# A minibinder against an AMP-binding enzyme C-terminal domain

The target is an AMP-binding enzyme C-terminal domain-containing protein from an Actinomycetes bacterium, possibly a single domain of it.

Target sequence: MDRESDMILSGGVNIYPREIEDALLLHPEIVEVAVVGRPSREWGEEVVAYVVTNSSRPVEQLVAEAIGDVAPYKRPRQTFLVESLPRNSTGKLLKRELRDQAAATGTTPEVSA

Starting binder, 80 residues: GGIDFREFVRRNAAFNNREVAAGRADDADLQFAHEIGPVVRRAQDMPPGERRRLLDALLAEVRRKNGALYRFLREFLEEQ

The two are predicted to dock like this:
């Protein structure tokens, strides 16, 4: 399911989280994934992933194994291993909460003083 | 005076979306379009002389690789 409001605008290129999420979910050790944008000094936004796994292996290694067919500009700049993704009482993924969390980890473009 | 990187990001996206919709751009084209972003962002922070040299070099490289992107970038920069 492709959602325009979920789109990440990185360096003047639109990136659609669903494409990345679908690729990662093909990996048998990746249980859930949510892809969001976060502020980036170099691109305005950059791609990050929140991943739930059933593995003790490093999450970055699992992502690297799954992401090979995705063009490099679309790939997560950072992957966060989490125990669960935030959902409301009906099970709907709360991507706004993840975007807020990701924003706290990113850097924003700054104007020189 | 200077470069508005946020405006560049929006306009570069609109350009790239049109190229994709018309069947003129693939992932390799979009990868390259993405890679010019950091250069434009860096130019925003530079003194005018260094900025001009960096952007002239960027325009030359873009012209060799993607004529449509070159025309977009040239127009954007002329408006700054």
């Amino acid at each position: 399911m492709d959602r325009e409001s979920d789109m990440i605008l990185s360096g003047g290129v639109n990136i659609y989280p669903r494409e990345i999420e679908d690729a990662l979910l093909l990996h048998p050790e990746i249980v859930e994934v949510a892809v969001v944008g976060r502020p980036s000094r170099e691109w305005g936004e950059e791609v990050v992933a929140y991943v739930v796994t059933n593995s003790s292996r490093p999450v970055e290694q699992l992502v690297a194994e799954a992401i090979g067919d995705v063009a490099p500009y679309k790939r997560p700049r950072q992957t966060f291993l989490v125990e669960s993704l935030p959902r409301n009482s009906t099970g709907k993924l709360l991507k706004r909460e993840l975007r807020d969390q990701a924003a706290a980890t990113g850097t924003t473009p700054e104007v020189s003083a | 005076g200077g470069i508005d990187f946020r405006e560049f990001v929006r306009r570069n996206a609109a350009f790239n979306n049109r190229e994709v919709a018309a069947g003129r751009a693939d992932d390799a084209d979009l990868q390259f379009a993405h890679e010019i972003g950091p250069v434009v962002r860096r130019a925003q922070d530079m003194p005018p002389g260094e900025r001009r040299r960096l952007l002239d070099a960027l325009l030359a490289e873009v012209r060799r690789k993607n004529g449509a992107l070159y025309r977009f970038l040239r127009e954007f920069l002329e408006e700054q």

The site spans three stretches of the target: Leu9 to Asn14, which turns at Gly11 and Gly12; Arg41 to Gly44, which includes Trp43; and Ala71 to Arg77, which includes Tyr73. The binder faces them with its first two helices. Structures and outcomes alike are predictions from modeling, not measurements. Each trial starts from the best design so far and is compared with it, and only improvements carry forward.

## The glycine turn and its flanks

Trial 1 evaluates phenylalanine 5 to tryptophan with valine 9 to leucine, which neither helps nor hurts predicted binding appreciably. On the binder's first helix, Trp5 rests against target Trp43 as Phe5 does. Binder Leu9 keeps the valine's contact with target Gly11 but not with target Leu9, and binder His34 loses a hydrogen bond to Trp43. The extra bulk brings no evident gain, so the starting design stays.

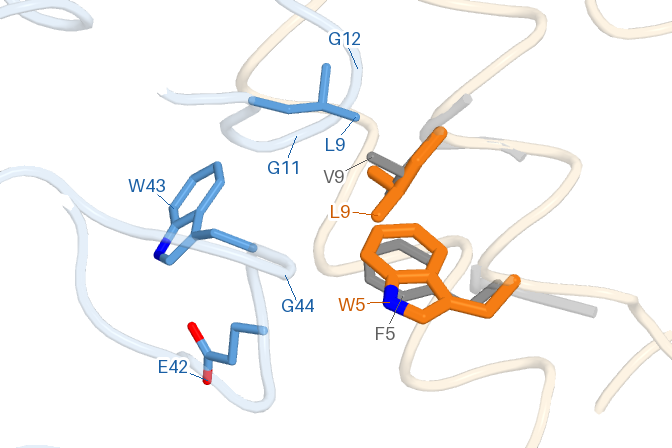
Valine 9 to leucine and phenylalanine 5 to tryptophan, old side chains gray and new ones orange, with target residues including Leu9, Gly11 and Trp43 in blue. In every panel, a dashed line is a polar contact in that particular model; some don't hold up in repeat predictions, and the text doesn't count them.

In trial 2, the predicted binding change for phenylalanine 8 to proline with asparagine 17 to alanine is a large decrease. Binder Phe8 only grazes target Gly11, while Asn17 hydrogen-bonds to target Asn14. The variant has no reliable placement on the target. Proline may disrupt the first helix, and alanine cannot supply the side-chain bond, so either could be responsible.

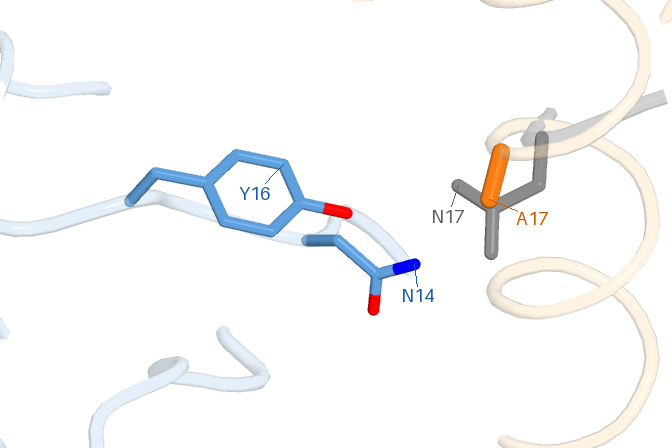
Asparagine 17 to alanine, beside target Asn14 and Tyr16.

With phenylalanine 5 to glutamate and aspartate 27 to asparagine in trial 3, the modeled interaction is severely undermined. Asp27, on the binder's second helix, forms a salt bridge with target Lys74, hydrogen-bonds to Tyr73 and touches Ala71. The variant's pose is uncertain, but asparagine lacks the charge for that bridge, and glutamate is probably a poor substitute for a ring against target Trp43.

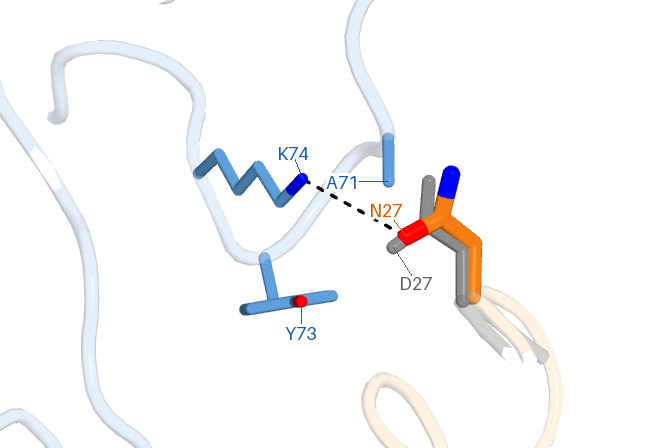
Aspartate 27 to asparagine, with target Ala71, Tyr73 and Lys74.

Trial 4 tests phenylalanine 5 to alanine with aspartate 45 to glycine, which hurts predicted binding. Binder Ala5 falls short of target Trp43, and position 45 makes no lasting contact in either form. Lost aromatic packing is a plausible cause, though glycine may also loosen the second helix. A new contact between binder Arg41 and target Glu42 does not compensate.

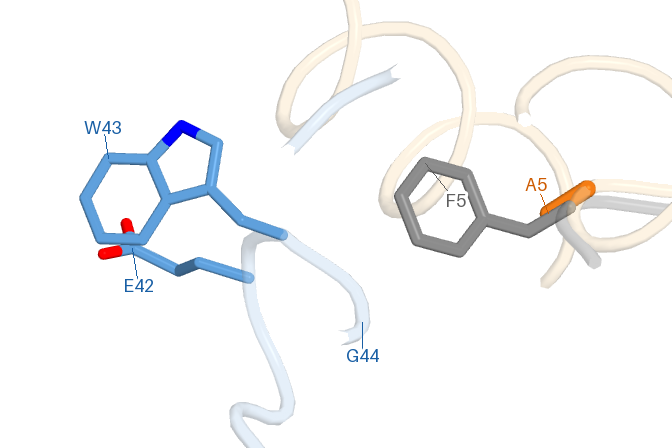
Phenylalanine 5 to alanine, near target Glu42, Trp43 and Gly44.

For aspartate 27 to phenylalanine with glycine 37 to tyrosine, trial 5 shows a large decrease in predicted binding. No dependable complex emerges. Phenylalanine cannot reproduce the aspartate's polar bonds to target Tyr73 and Lys74. Binder Gly37 lies close to target Gly11 and Glu42, where a tyrosine ring may not fit.

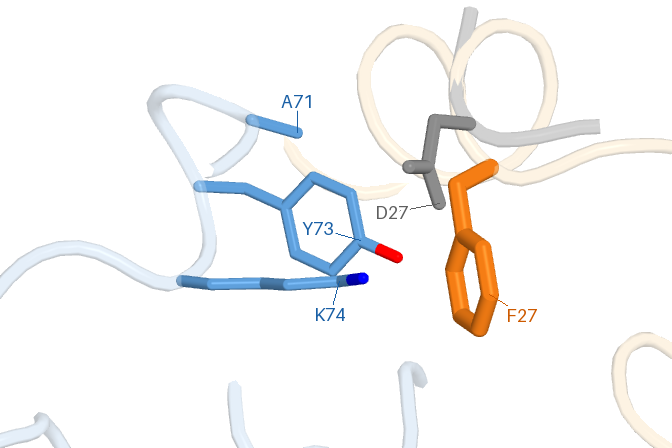
Aspartate 27 to phenylalanine, with the variant overlaid on the earlier pose beside target Ala71, Tyr73 and Lys74.

## The helices in and around the contact face

Owing to alanine 14 to proline and phenylalanine 32 to leucine in trial 6, the modeled interaction is reinforced. Neither binder position is in sustained contact with the target before or after. Binder Arg41 gains packing against the target's own Arg41, but the contacts do not explain how the swaps help. Both carry forward.

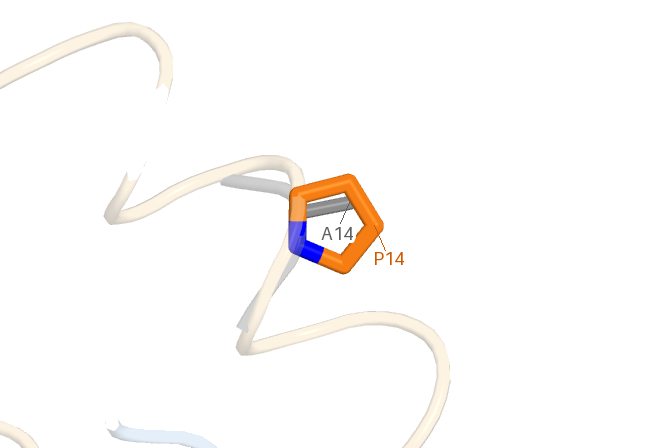
Alanine 14 to proline, with no target residue near enough to draw.

Trial 7 evaluates glutamate 35 to serine with aspartate 45 to tyrosine, which hurts computed binding. Binder Glu35 and Asp45 just brush target Trp43 and Arg41, respectively, and their replacements find no regular partner. Binder His34 also loses its packing against target Val13. These peripheral residues may help seat the second helix.

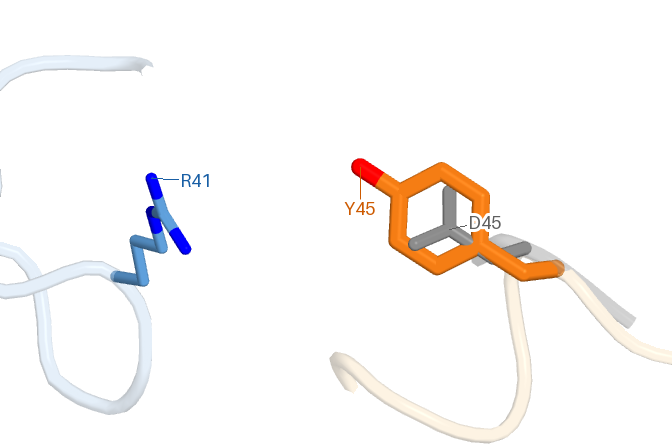
Aspartate 45 to tyrosine, near target Arg41.

In trial 8, the predicted binding change for glycine 37 to alanine is an increase. Binder Gly37 only skims target Glu42, whereas Ala37 nestles against target Gly11. The added methyl group probably fills a small gap, and alanine also favors a helix more than glycine does. The swap joins the best design so far.

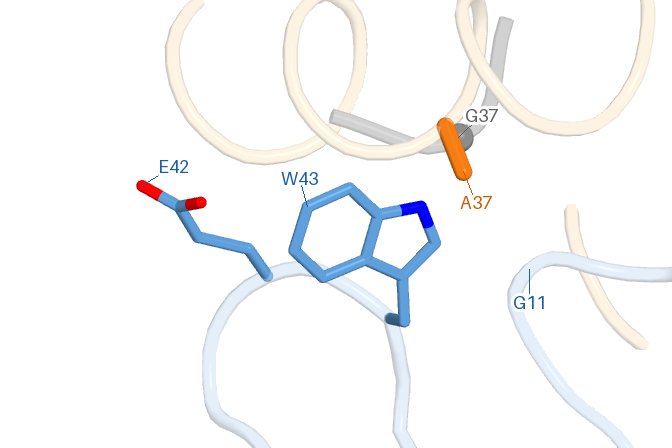
Glycine 37 to alanine, among target Gly11, Glu42 and Trp43.

With alanine 13 to leucine and glutamine 31 to tryptophan in trial 9, the predicted interaction is badly undermined. Binder Ala13 sits against target Gly12, and their backbones share a hydrogen bond. Binder Gln31 lies on target Pro72 and Tyr73 and hydrogen-bonds to the Tyr73 backbone. The variant cannot be placed with confidence, perhaps because the larger side chains disturb these close approaches.

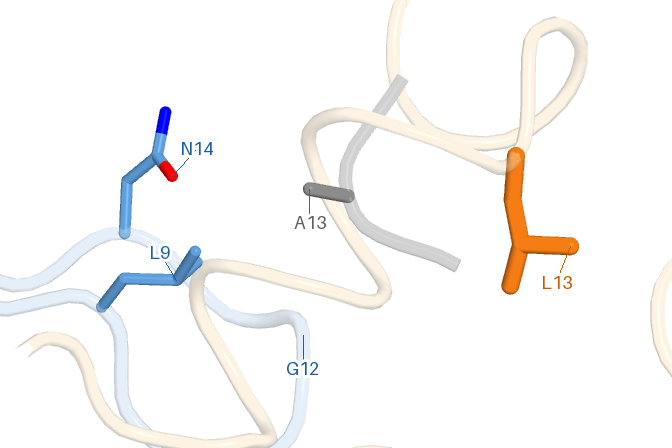
Alanine 13 to leucine, with the variant overlaid on the earlier pose near target Leu9, Gly12 and Asn14.

## Around the target's Trp43 and Tyr73

Trial 10 tests proline 38 to valine, which greatly hurts predicted binding. Binder Pro38 touches target Glu42 and Trp43, while Val38 keeps only Trp43. Binder Arg41 picks up Glu42, but losses spread elsewhere: binder Val9 leaves target Leu9, Asp27 stops packing against target Tyr73, and the His34 backbone loses its hydrogen bond to target Trp43. Proline may therefore set a local helix shape on which the wider fit depends.

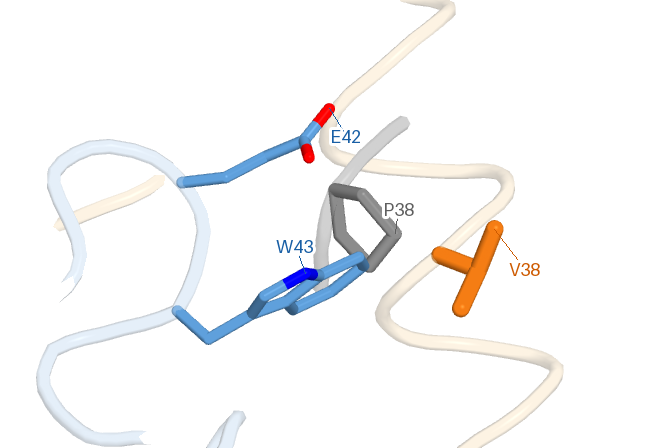
Proline 38 to valine, beside target Glu42 and Trp43.

For alanine 13 to phenylalanine with arginine 41 to methionine, trial 11 gives a steep decrease in computed binding. Binder Phe13 leans on target Asn14, giving up the packing and backbone bond to Gly12, and binder Asn12 loses Gly12 too. Met41 drops the arginine's contact with target Arg41. The ring may push the first helix off the turn, though the two swaps cannot be separated.

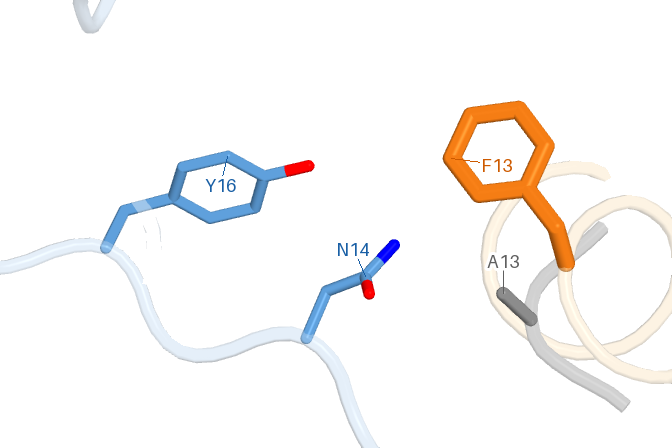
Alanine 13 to phenylalanine, with the old binder overlaid on the new pose near target Asn14 and Tyr16.

Through glutamine 31 to phenylalanine and histidine 34 to tryptophan in trial 12, the modeled interaction is undermined. Binder Phe31 still covers target Pro72 and Tyr73 but cannot bond to the Tyr73 backbone. Like His34, binder Trp34 sits among target Ser10, Trp43 and Tyr73, hydrogen-bonding to Ser10 and, through its backbone, to Trp43. The histidine's side-chain bond to Trp43 is gone, however. With packing preserved, the missing hydrogen bonds are the likely cost.

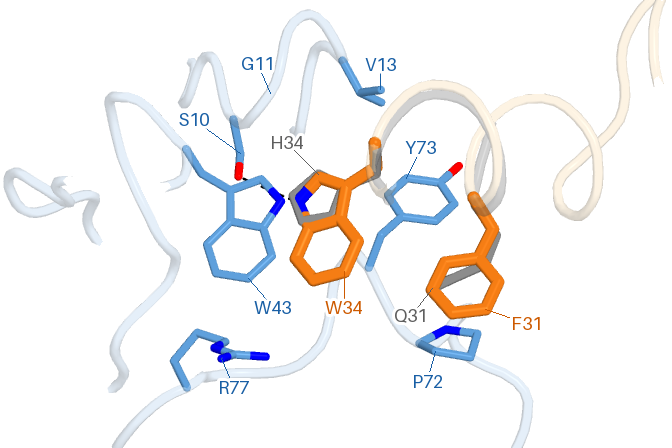
Histidine 34 to tryptophan and glutamine 31 to phenylalanine, with target Ser10, Trp43, Pro72 and Tyr73.

Trial 13 evaluates glutamine 31 to methionine alone, which hurts predicted binding. Binder Met31 is similar in length and retains the contacts with target Pro72 and Tyr73, but it makes no hydrogen bond to the Tyr73 backbone. This points to the amide as a useful part of the glutamine.

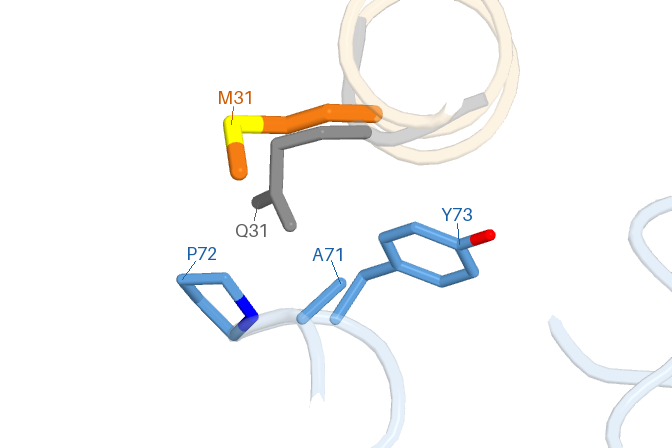
Glutamine 31 to methionine, beside target Ala71, Pro72 and Tyr73.

In trial 14, the expected binding change for leucine 30 to tyrosine with arginine 41 to proline is a large decrease. Binder Leu30 makes hydrophobic contact with target Val13 and Tyr73, and binder Arg41 lies along target Arg41. The variant settles into no trustworthy pose. Tyrosine may be too large for the leucine's space, and proline may distort the second helix.

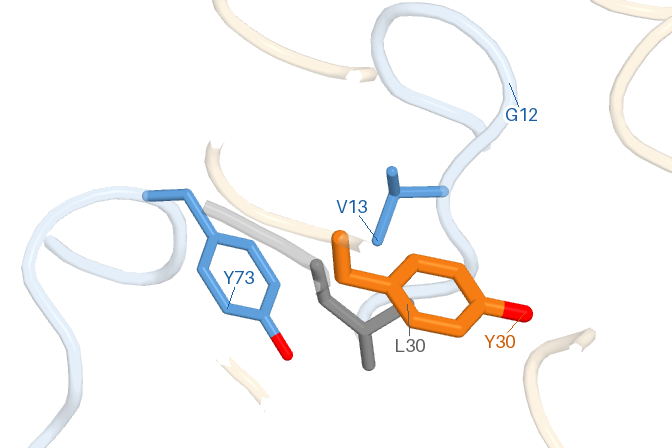
Leucine 30 to tyrosine, with the variant overlaid on the earlier pose near target Gly12, Val13 and Tyr73.

## The rim and center of the interface

After arginine 6 to glutamate and asparagine 66 to serine in trial 15, the predicted interaction is essentially undisturbed. Binder position 6 is on the first helix and position 66 is in a loop. Neither engages the target consistently in either form, which may be why even a charge reversal is tolerated. The pair is not kept.

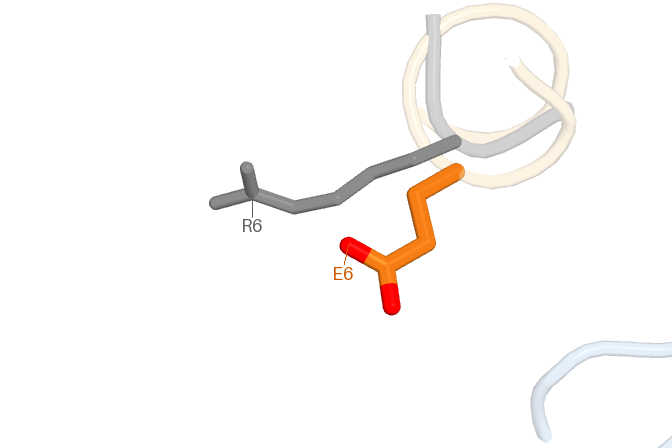
Arginine 6 to glutamate, with no target residue within drawing distance.

Trial 16 tests histidine 34 to phenylalanine, which sharply hurts predicted binding. Binder Phe34 still contacts target Ser10, Trp43 and Tyr73 and even reaches Arg77, yet the hydrogen bonds to Ser10 and Trp43 all disappear. The pocket appears to need a ring that can hydrogen-bond. That fits the milder loss in the tryptophan variant, which keeps some of those bonds.

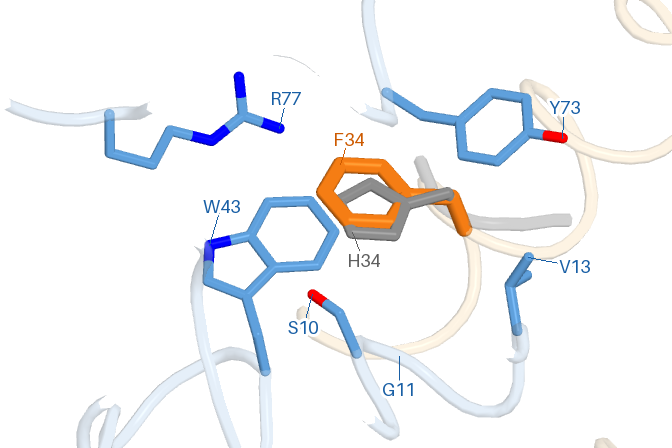
Histidine 34 to phenylalanine, among target Ser10, Trp43, Tyr73 and Arg77.

For asparagine 16 to tyrosine, trial 17 shows a decrease in modeled binding. Binder Asn16 hydrogen-bonds to the backbone of target Gly12, while Tyr16 holds no persistent contact. A compact amide seems better matched than a long aromatic group to the exposed backbone of this turn.

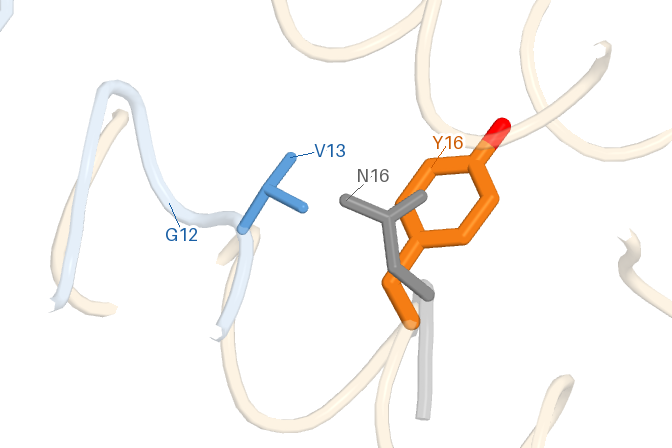
Asparagine 16 to tyrosine, near target Gly12 and Val13.

Owing to phenylalanine 5 to methionine and glutamine 31 to histidine in trial 18, the computed interaction is strongly undermined. Binder Met5 loses hold of target Trp43. His31 makes only glancing contact with target Tyr73, without the backbone bond or the Pro72 packing. Binder Arg41 gains contact with target Glu42 and no longer has its charge close to that of target Arg41, but the losses at both aromatic residues apparently outweigh this.

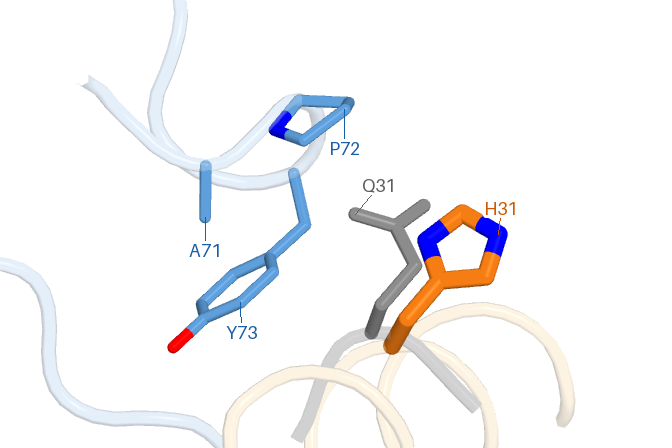
Glutamine 31 to histidine, with target Ala71, Pro72 and Tyr73.

Trial 19 evaluates arginine 6 to glutamate with asparagine 12 to glutamine, which helps predicted binding. Binder Gln12 keeps the contact with target Gly12 and hydrogen-bonds to the Gly11 backbone, a bond Asn12 makes in the starting design but has since lost. Binder Phe5 also gains contact with target Glu42. Glu6 stays clear of the target, so the longer amide is the likelier contributor, although it is never tested alone. Both swaps are kept.

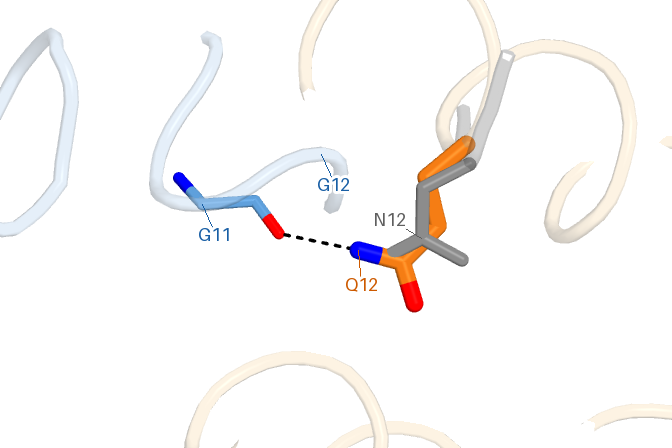
Asparagine 12 to glutamine, beside target Gly11 and Gly12.

## The whole interface

The overall best design comes from trial 19 and is predicted to bind far better than the start. It carries the new residues Glu6, Gln12, Pro14, Leu32 and Ala37.

Final sequence: GGIDFEEFVRRQAPFNNREVAAGRADDADLQLAHEIAPVVRRAQDMPPGERRRLLDALLAEVRRKNGALYRFLREFLEEQ

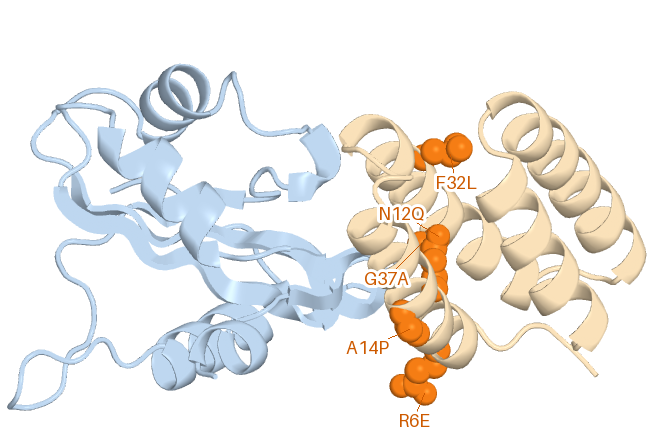
The final complex, with the target pale blue, the binder pale orange and side chains that differ from the start as orange spheres.

At the target's glycine turn, the predictions favor small residues and amides that reach exposed backbone: binder Ala13 and Ala37 for close packing, and Gln12 and Asn16 for hydrogen bonds. Binder Val9 and Asn17 flank these, meeting target Leu9 and Asn14.

At the center, they favor binder His34 bonding to target Ser10 and Trp43, Gln31 bonding to the target's Tyr73 backbone, and Pro38 against target Trp43, each supported by a single swap. Paired swaps give less certain support to an aromatic ring at binder position 5 against target Trp43, leucine at 30 against target Val13 and Tyr73, aspartate at 27 opposite target Lys74, and arginine at 41.

The predictions argue against trading hydrogen-bonding side chains for purely hydrophobic ones or replacing binder Pro38. More tentatively, they disfavor bulky residues at binder positions 13 and 37 and prolines at 8 and 41.